Biochemist: The target is thiamine diphosphokinase from Bacteroides heparinolyticus, possibly just one domain: METNDGGGGQMTVKNIHNKAEAVVLANGEYPAHPLPSEVLAKAPYVVCCDGAADEYIRRGNIPDAIIGDGDSLSKENMLRYGHLLHRINDQETNDQTKAVNFLLAQGKQRIAILGATGKREDHTLG

The starting binder is a nanobody: QVQLQESGGGLVQAGGSLRLSCAASGSTSRIINYDWDRQAPGKQRELVATIRSDGSTNYADSVKGRFTISRDNAKNTVYLQMNSLKPEDTAVYYCNATKPISIHIFRNYWGQGTQVTVSS

Predicted complex (target, then binder):
Amino acid sequence: METNDGGGGQMTVKNIHNKAEAVVLANGEYPAHPLPSEVLAKAPYVVCCDGAADEYIRRGNIPDAIIGDGDSLSKENMLRYGHLLHRINDQETNDQTKAVNFLLAQGKQRIAILGATGKREDHTLG
Amino acid sequence: QVQLQESGGGLVQAGGSLRLSCAASGSTSRIINYDWDRQAPGKQRELVATIRSDGSTNYADSVKGRFTISRDNAKNTVYLQMNSLKPEDTAVYYCNATKPISIHIFRNYWGQGTQVTVSS
Repeated sequence: METNDGGGGQMTVKNIHNKAEAVVLANGEYPAHPLPSEVLAKAPYVVCCDGAADEYIRRGNIPDAIIGDGDSLSKENMLRYGHLLHRINDQETNDQTKAVNFLLAQGKQRIAILGATGKREDHTLG
Repeated sequence: QVQLQESGGGLVQAGGSLRLSCAASGSTSRIINYDWDRQAPGKQRELVATIRSDGSTNYADSVKGRFTISRDNAKNTVYLQMNSLKPEDTAVYYCNATKPISIHIFRNYWGQGTQVTVSS
């Protein structure tokens, strides 16, 4: 069941079967494969890491929250949706970890992380 | 389905004021924000102001301090008060409403636009 397909940002098959309560959409490569795309589409709660929100919104969606400093958001989306931006004062963690912690603080347990790699090959640290 | 009708445009001298109205009708419950956008001849459409369901607002830098967006929920109407108008404010002004249609999915509804012309 487990695959080693080498694609960044994809969930494992077993994570899909557990039905996520929330999704973190990281600012890597936007999910393109059918299973991760379905997980994102059906998620009851979606948090975008910074600039991932621009692509999510361009595709006709609105996230529940955005985690980051806002540097990667377009001016229009910052004006319209900047109220969803949460700047978490934790200099020791990246935006993905901040988004997971944000969800855990709300009581979400089954969290899927999508779009985590693919844009910054020199920054894929695991 | 949401329908939007703008009004209040016209010709005004530089330094003058206009108030635009956008009356929303149809299925207007659960609209999460209204925007005013504008488009001048030969230019790309730009977002001017937004107001959210909680009453918070944001403005493009080019209009901050001169324009005020507001809403009257009882009338389902959004306003754009435009003061200290400049010739570069000349454009067709469009009202836009954003409404969720399912979880995370939204639709934008646009009015027909109203012309604002600021003479020097």

Numbering runs sequentially along each chain. What is the site?

Structural biologist: A helical stretch of the target from Glu76 to His83, plus strand and loop residues around Pro44 and Ile62. All structures and outcomes here are computed predictions, not measurements.

Biochemist: Each variant faces the best design so far, the reference. Is binding gained or reduced with R52K+T98G?

Structural biologist: Greatly reduced, the predictions say. Arg52 in CDR2 hydrogen-bonds to the backbone of target Arg80 and lies against His83, while Thr98 in CDR3 only brushes the target. The variant has no reliable placement, and either swap could be responsible.

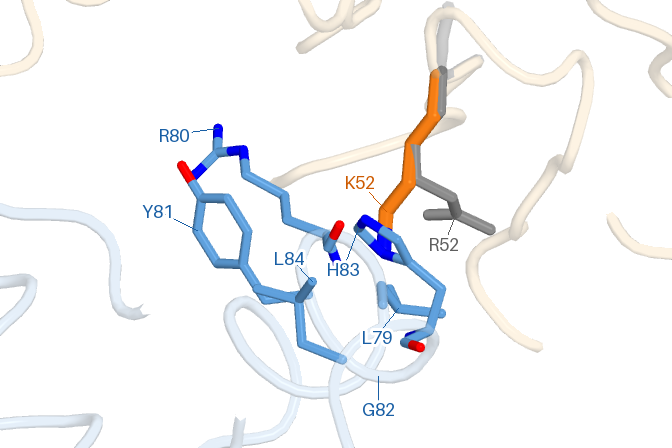
R52K overlaid on the reference pose near target Arg80 and His83, with the old side chain gray, the new orange and the target blue. The close-ups each come from a single predicted structure, whose polar contacts are dashed; a bond that most other predictions lack is treated as absent in the text.

Biochemist: True or false: Y59I+H104W would cost some binding.

Structural biologist: True, a large loss is predicted. His104 in CDR3 nestles against target Pro44, Tyr45 and Val46, hydrogen-bonding to Asp64 and the backbones of Ala43 and Ile62. No convincing complex emerges. Tryptophan may be too bulky, though the CDR2 swap at Tyr59 could contribute.

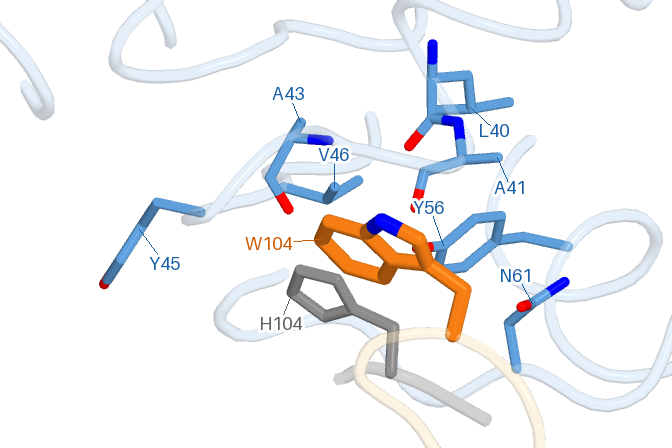
H104W overlaid on the reference pose near target Ala43, Tyr45 and Val46.

Biochemist: Predict the effect of H104D+I105L on complex formation.

Structural biologist: It is predicted to be strongly disfavoured, with no dependable arrangement. Aspartate removes the histidine ring and may repel target Asp64. Binder Ile105 only skims target Gly60 and Asn61, but its share isn't isolated.

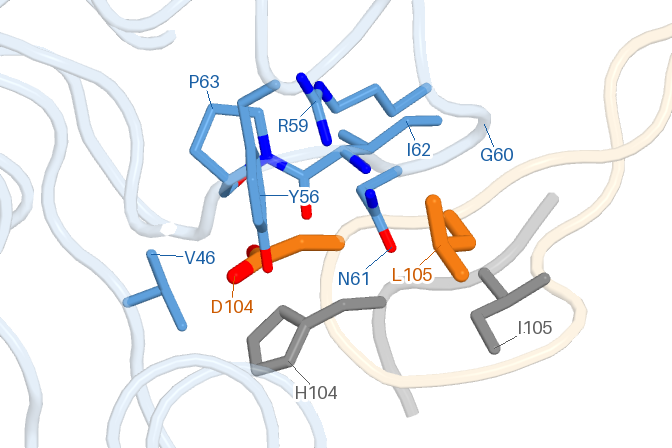
H104D+I105L overlaid on the reference pose near target Val46, Asn61 and Ile62.

Biochemist: Is binding gained or reduced with N58I?

Structural biologist: Predicted binding is reduced. Asn58 in CDR2 rests against target Leu79. Isoleucine seems a natural partner for leucine, yet the variant's placement is uncertain; perhaps its branched shape fits poorly.

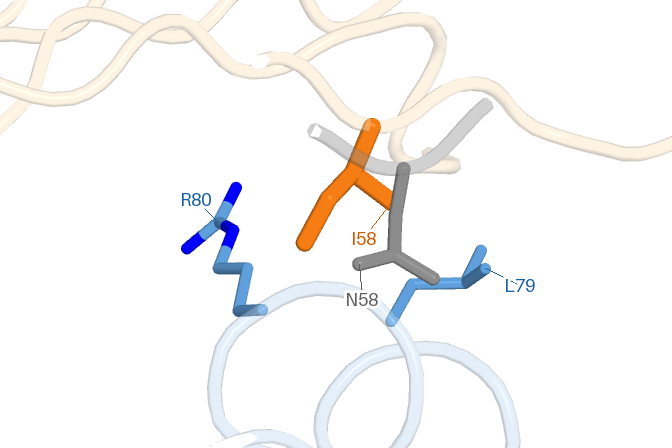
N58I beside target Leu79 and Arg80.

Biochemist: True or false: F106V+N108Q would weaken binding.

Structural biologist: False; a large gain is predicted, and this becomes the reference. In CDR3, Val106 keeps the backbone hydrogen bond to target Gly60 and contact with Ile62, shedding phenylalanine's packing against Ile57, Gly60 and Asn61. Binder Gln108 grazes target Arg80, where asparagine has no lasting contact. These contacts don't explain the gain or single out either swap.

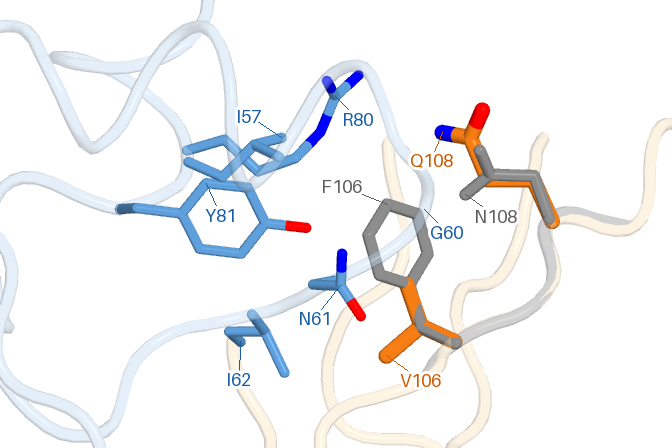
F106V+N108Q with target Gly60, Ile62 and Arg80.

Biochemist: Predict how I32T+R52P affects complex formation.

Structural biologist: It is expected to be heavily disfavoured, without a trustworthy binding position. Ile32 in CDR1 scarcely reaches target Ile62. I suspect the proline more, since it cannot reproduce arginine's contacts and may distort CDR2.

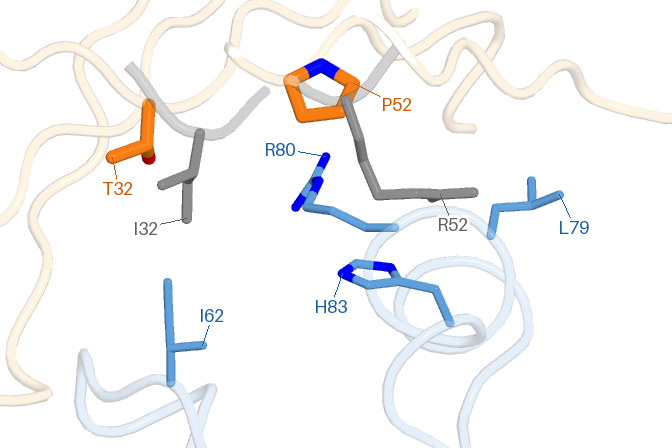
I32T+R52P with target Ile62, Arg80 and His83.

Biochemist: Is binding gained or reduced with I103V+V106A?

Structural biologist: Sharply reduced, as modelled. Shortening binder Ile103 gives up packing against target Pro44 for a faint touch on Ala43. Binder Ala106 keeps valine's partners but probably covers target Ile62 less well. Both swaps remove nonpolar surface from CDR3.

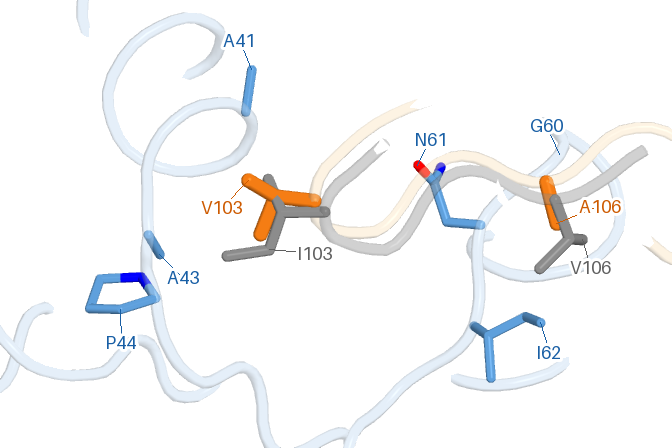
I103V+V106A with target Pro44, Gly60 and Ile62.

Biochemist: True or false: D35Q would cost some binding.

Structural biologist: True, predicted binding falls steeply. Asp35 in CDR1 forms a salt bridge with target Arg80. Neutral glutamine cannot, and no clear docking remains, suggesting that this charge pair anchors the binder.

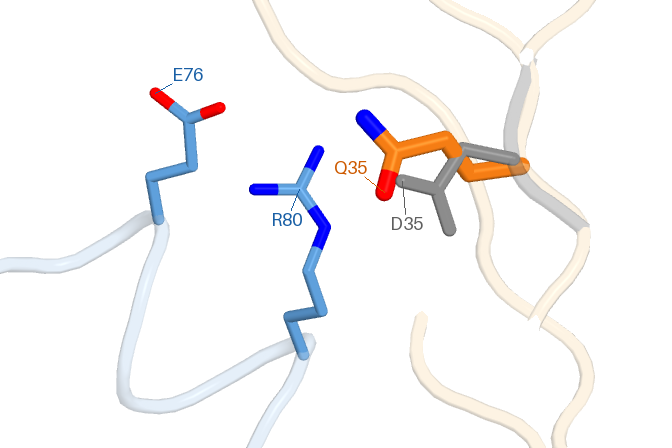
D35Q overlaid on the reference pose near target Glu76 and Arg80.

Biochemist: Predict the effect of T98I on complex formation.

Structural biologist: It is predicted to be favoured, and the swap joins the reference. Binder Thr98 merely grazes target Tyr81, whereas isoleucine packs against Arg80, plausibly along the nonpolar part of that long side chain.

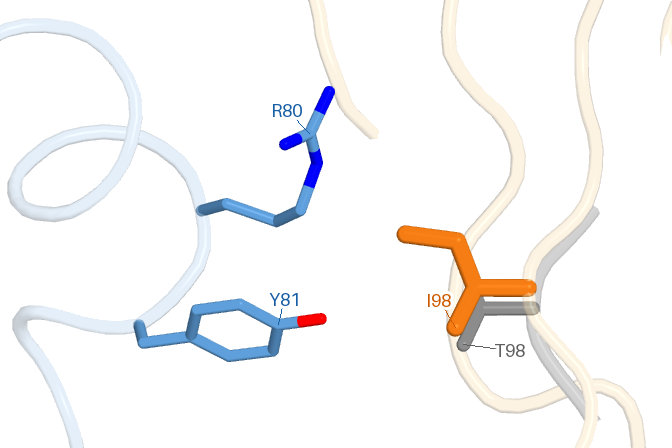
T98I beside target Arg80 and Tyr81.

Biochemist: Is binding gained or reduced with Q108E?

Structural biologist: Reduced in the prediction, although a glancing contact with target Arg80 becomes a salt bridge. The contacts don't explain this. Possibly, with binder Asp35 already paired there, a second carboxylate cannot repay the cost of shedding water.

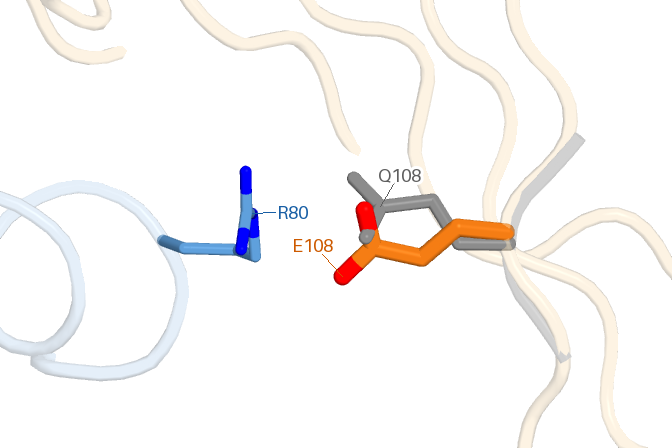
Q108E beside target Arg80.

Biochemist: True or false: T50I+R52T would weaken binding.

Structural biologist: True, the computed loss is large. In CDR2, Ile50 turns a light touch into packing against target Arg80, but Thr52 loses arginine's hydrogen bond and packing with target His83. That loss probably dominates.

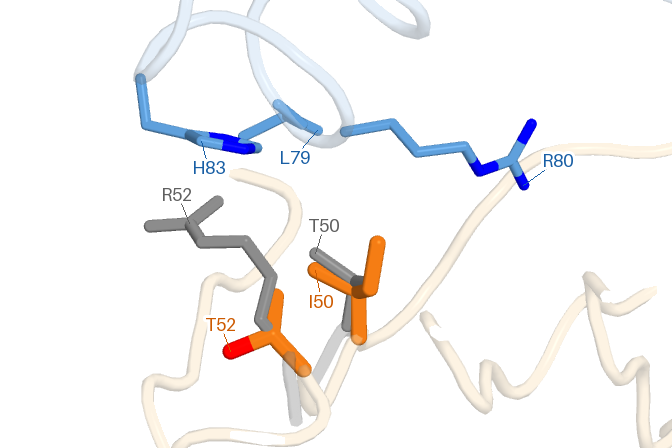
T50I+R52T with target Leu79, Arg80 and His83.

Biochemist: Predict how I103V+Q108E affects complex formation.

Structural biologist: It is predicted to be disfavoured. Binder Val103 again loses target Pro44, and the glutamate only brushes target Arg80, as glutamine does. Since Q108E alone also falls behind, valine's contribution is unclear.

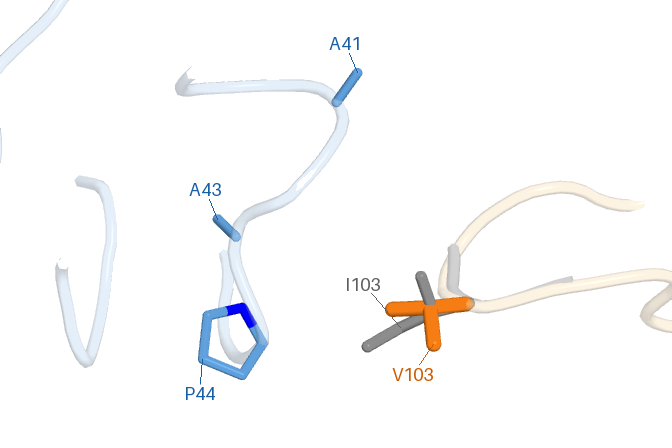
I103V near target Ala43 and Pro44.

Biochemist: Is binding gained or reduced with Y59D?

Structural biologist: Neither; predicted binding is about unchanged, and the reference keeps Tyr59. Both side chains hardly reach target Leu79, so the position looks peripheral. That points toward H104W as the trouble in Y59I+H104W.

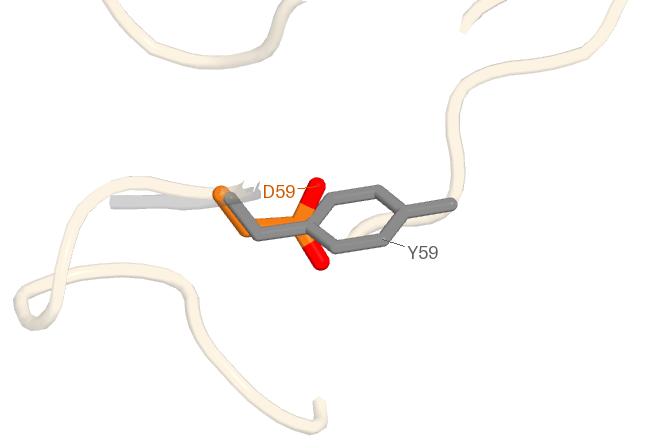
Y59D, with no target residue close enough to draw.

Biochemist: True or false: P100L+I105V would cost some binding.

Structural biologist: False; a gain is predicted, and both CDR3 swaps enter the reference. Leu100 lightly meets target Ile62, where proline has no stable contact. Binder Val105 skims target Gly60 and Asn61 as isoleucine does, but its neighbour Val106 now packs against both. The loop may settle closer, through either swap.

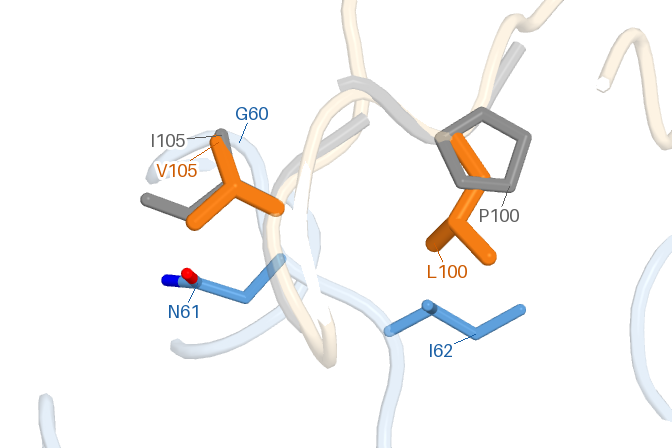
P100L+I105V with target Gly60, Asn61 and Ile62.

Biochemist: Predict the effect of I103L+H104L on complex formation.

Structural biologist: It is predicted to be strongly disfavoured, with no credible docking. Leucine cannot make the side-chain hydrogen bonds available to binder His104, and reshaping Ile103 may also disturb its fit against target Pro44.

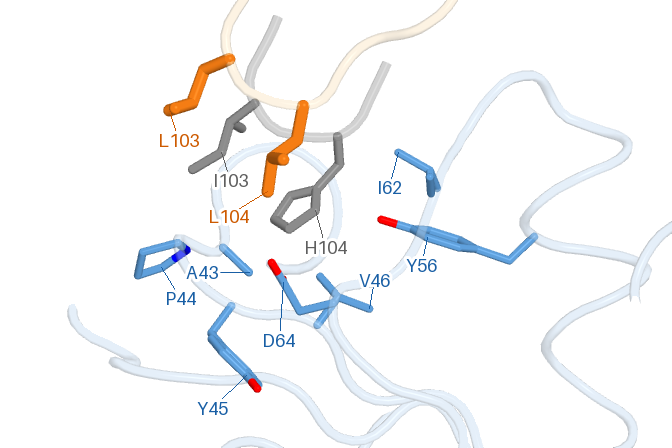
I103L+H104L overlaid on the reference pose near target Pro44, Val46 and Asp64.

Biochemist: Is binding gained or reduced with R52W+N58S?

Structural biologist: Much reduced, by prediction. Binder Trp52 retains arginine's contacts with target Arg80 and His83 and adds packing against Arg80. Binder Ser58 keeps a hydrogen bond to the backbone of target Leu79 but loses the packing, and binder Asn33 stops packing against target Arg80. Those losses may matter, but hardly explain so large a drop.

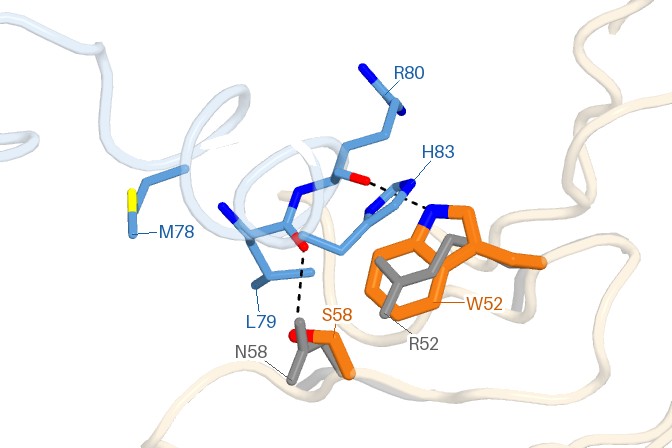
R52W+N58S with target Leu79, Arg80 and His83.

Biochemist: Which design comes out best?

Structural biologist: The one carrying T98I+P100L+I105V+V106 aside from its Gln108, in full T98I+P100L+I105V+F106V+N108Q. It has a confidently modelled interface and far better predicted binding than the start: QVQLQESGGGLVQAGGSLRLSCAASGSTSRIINYDWDRQAPGKQRELVATIRSDGSTNYADSVKGRFTISRDNAKNTVYLQMNSLKPEDTAVYYCNAIKLISIHVVRQYWGQGTQVTVSS

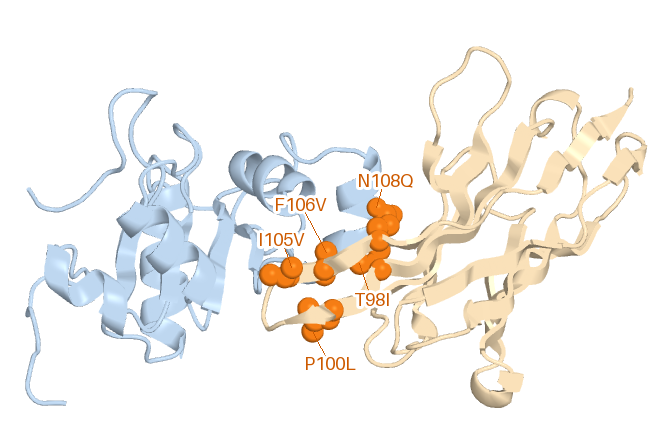
The whole complex, target pale blue and binder pale orange, with side chains changed from the start as orange spheres.

Biochemist: So what does this target want from a binder?

Structural biologist: At the helix, the predictions favour surrounding target Arg80 with a negative charge from binder Asp35, nonpolar packing from Ile98, and a hydrogen bond from Arg52, which also reaches target His83. Binder Asn58 supplies both packing and a hydrogen bond at target Leu79.

At the strand and loops, they favour His104's compact, hydrogen-bonding ring between aliphatic binder residues: Ile103 against target Pro44, and Val106 against target Ile62. The preferences at binder positions 52, 103, 104 and 106 rest on paired swaps, so they are less certain.

They argue against neutralising binder Asp35, replacing Arg52, Asn58 or His104, trimming Ile103 and Val106 together, or placing glutamate at 108, even when it offers another salt bridge.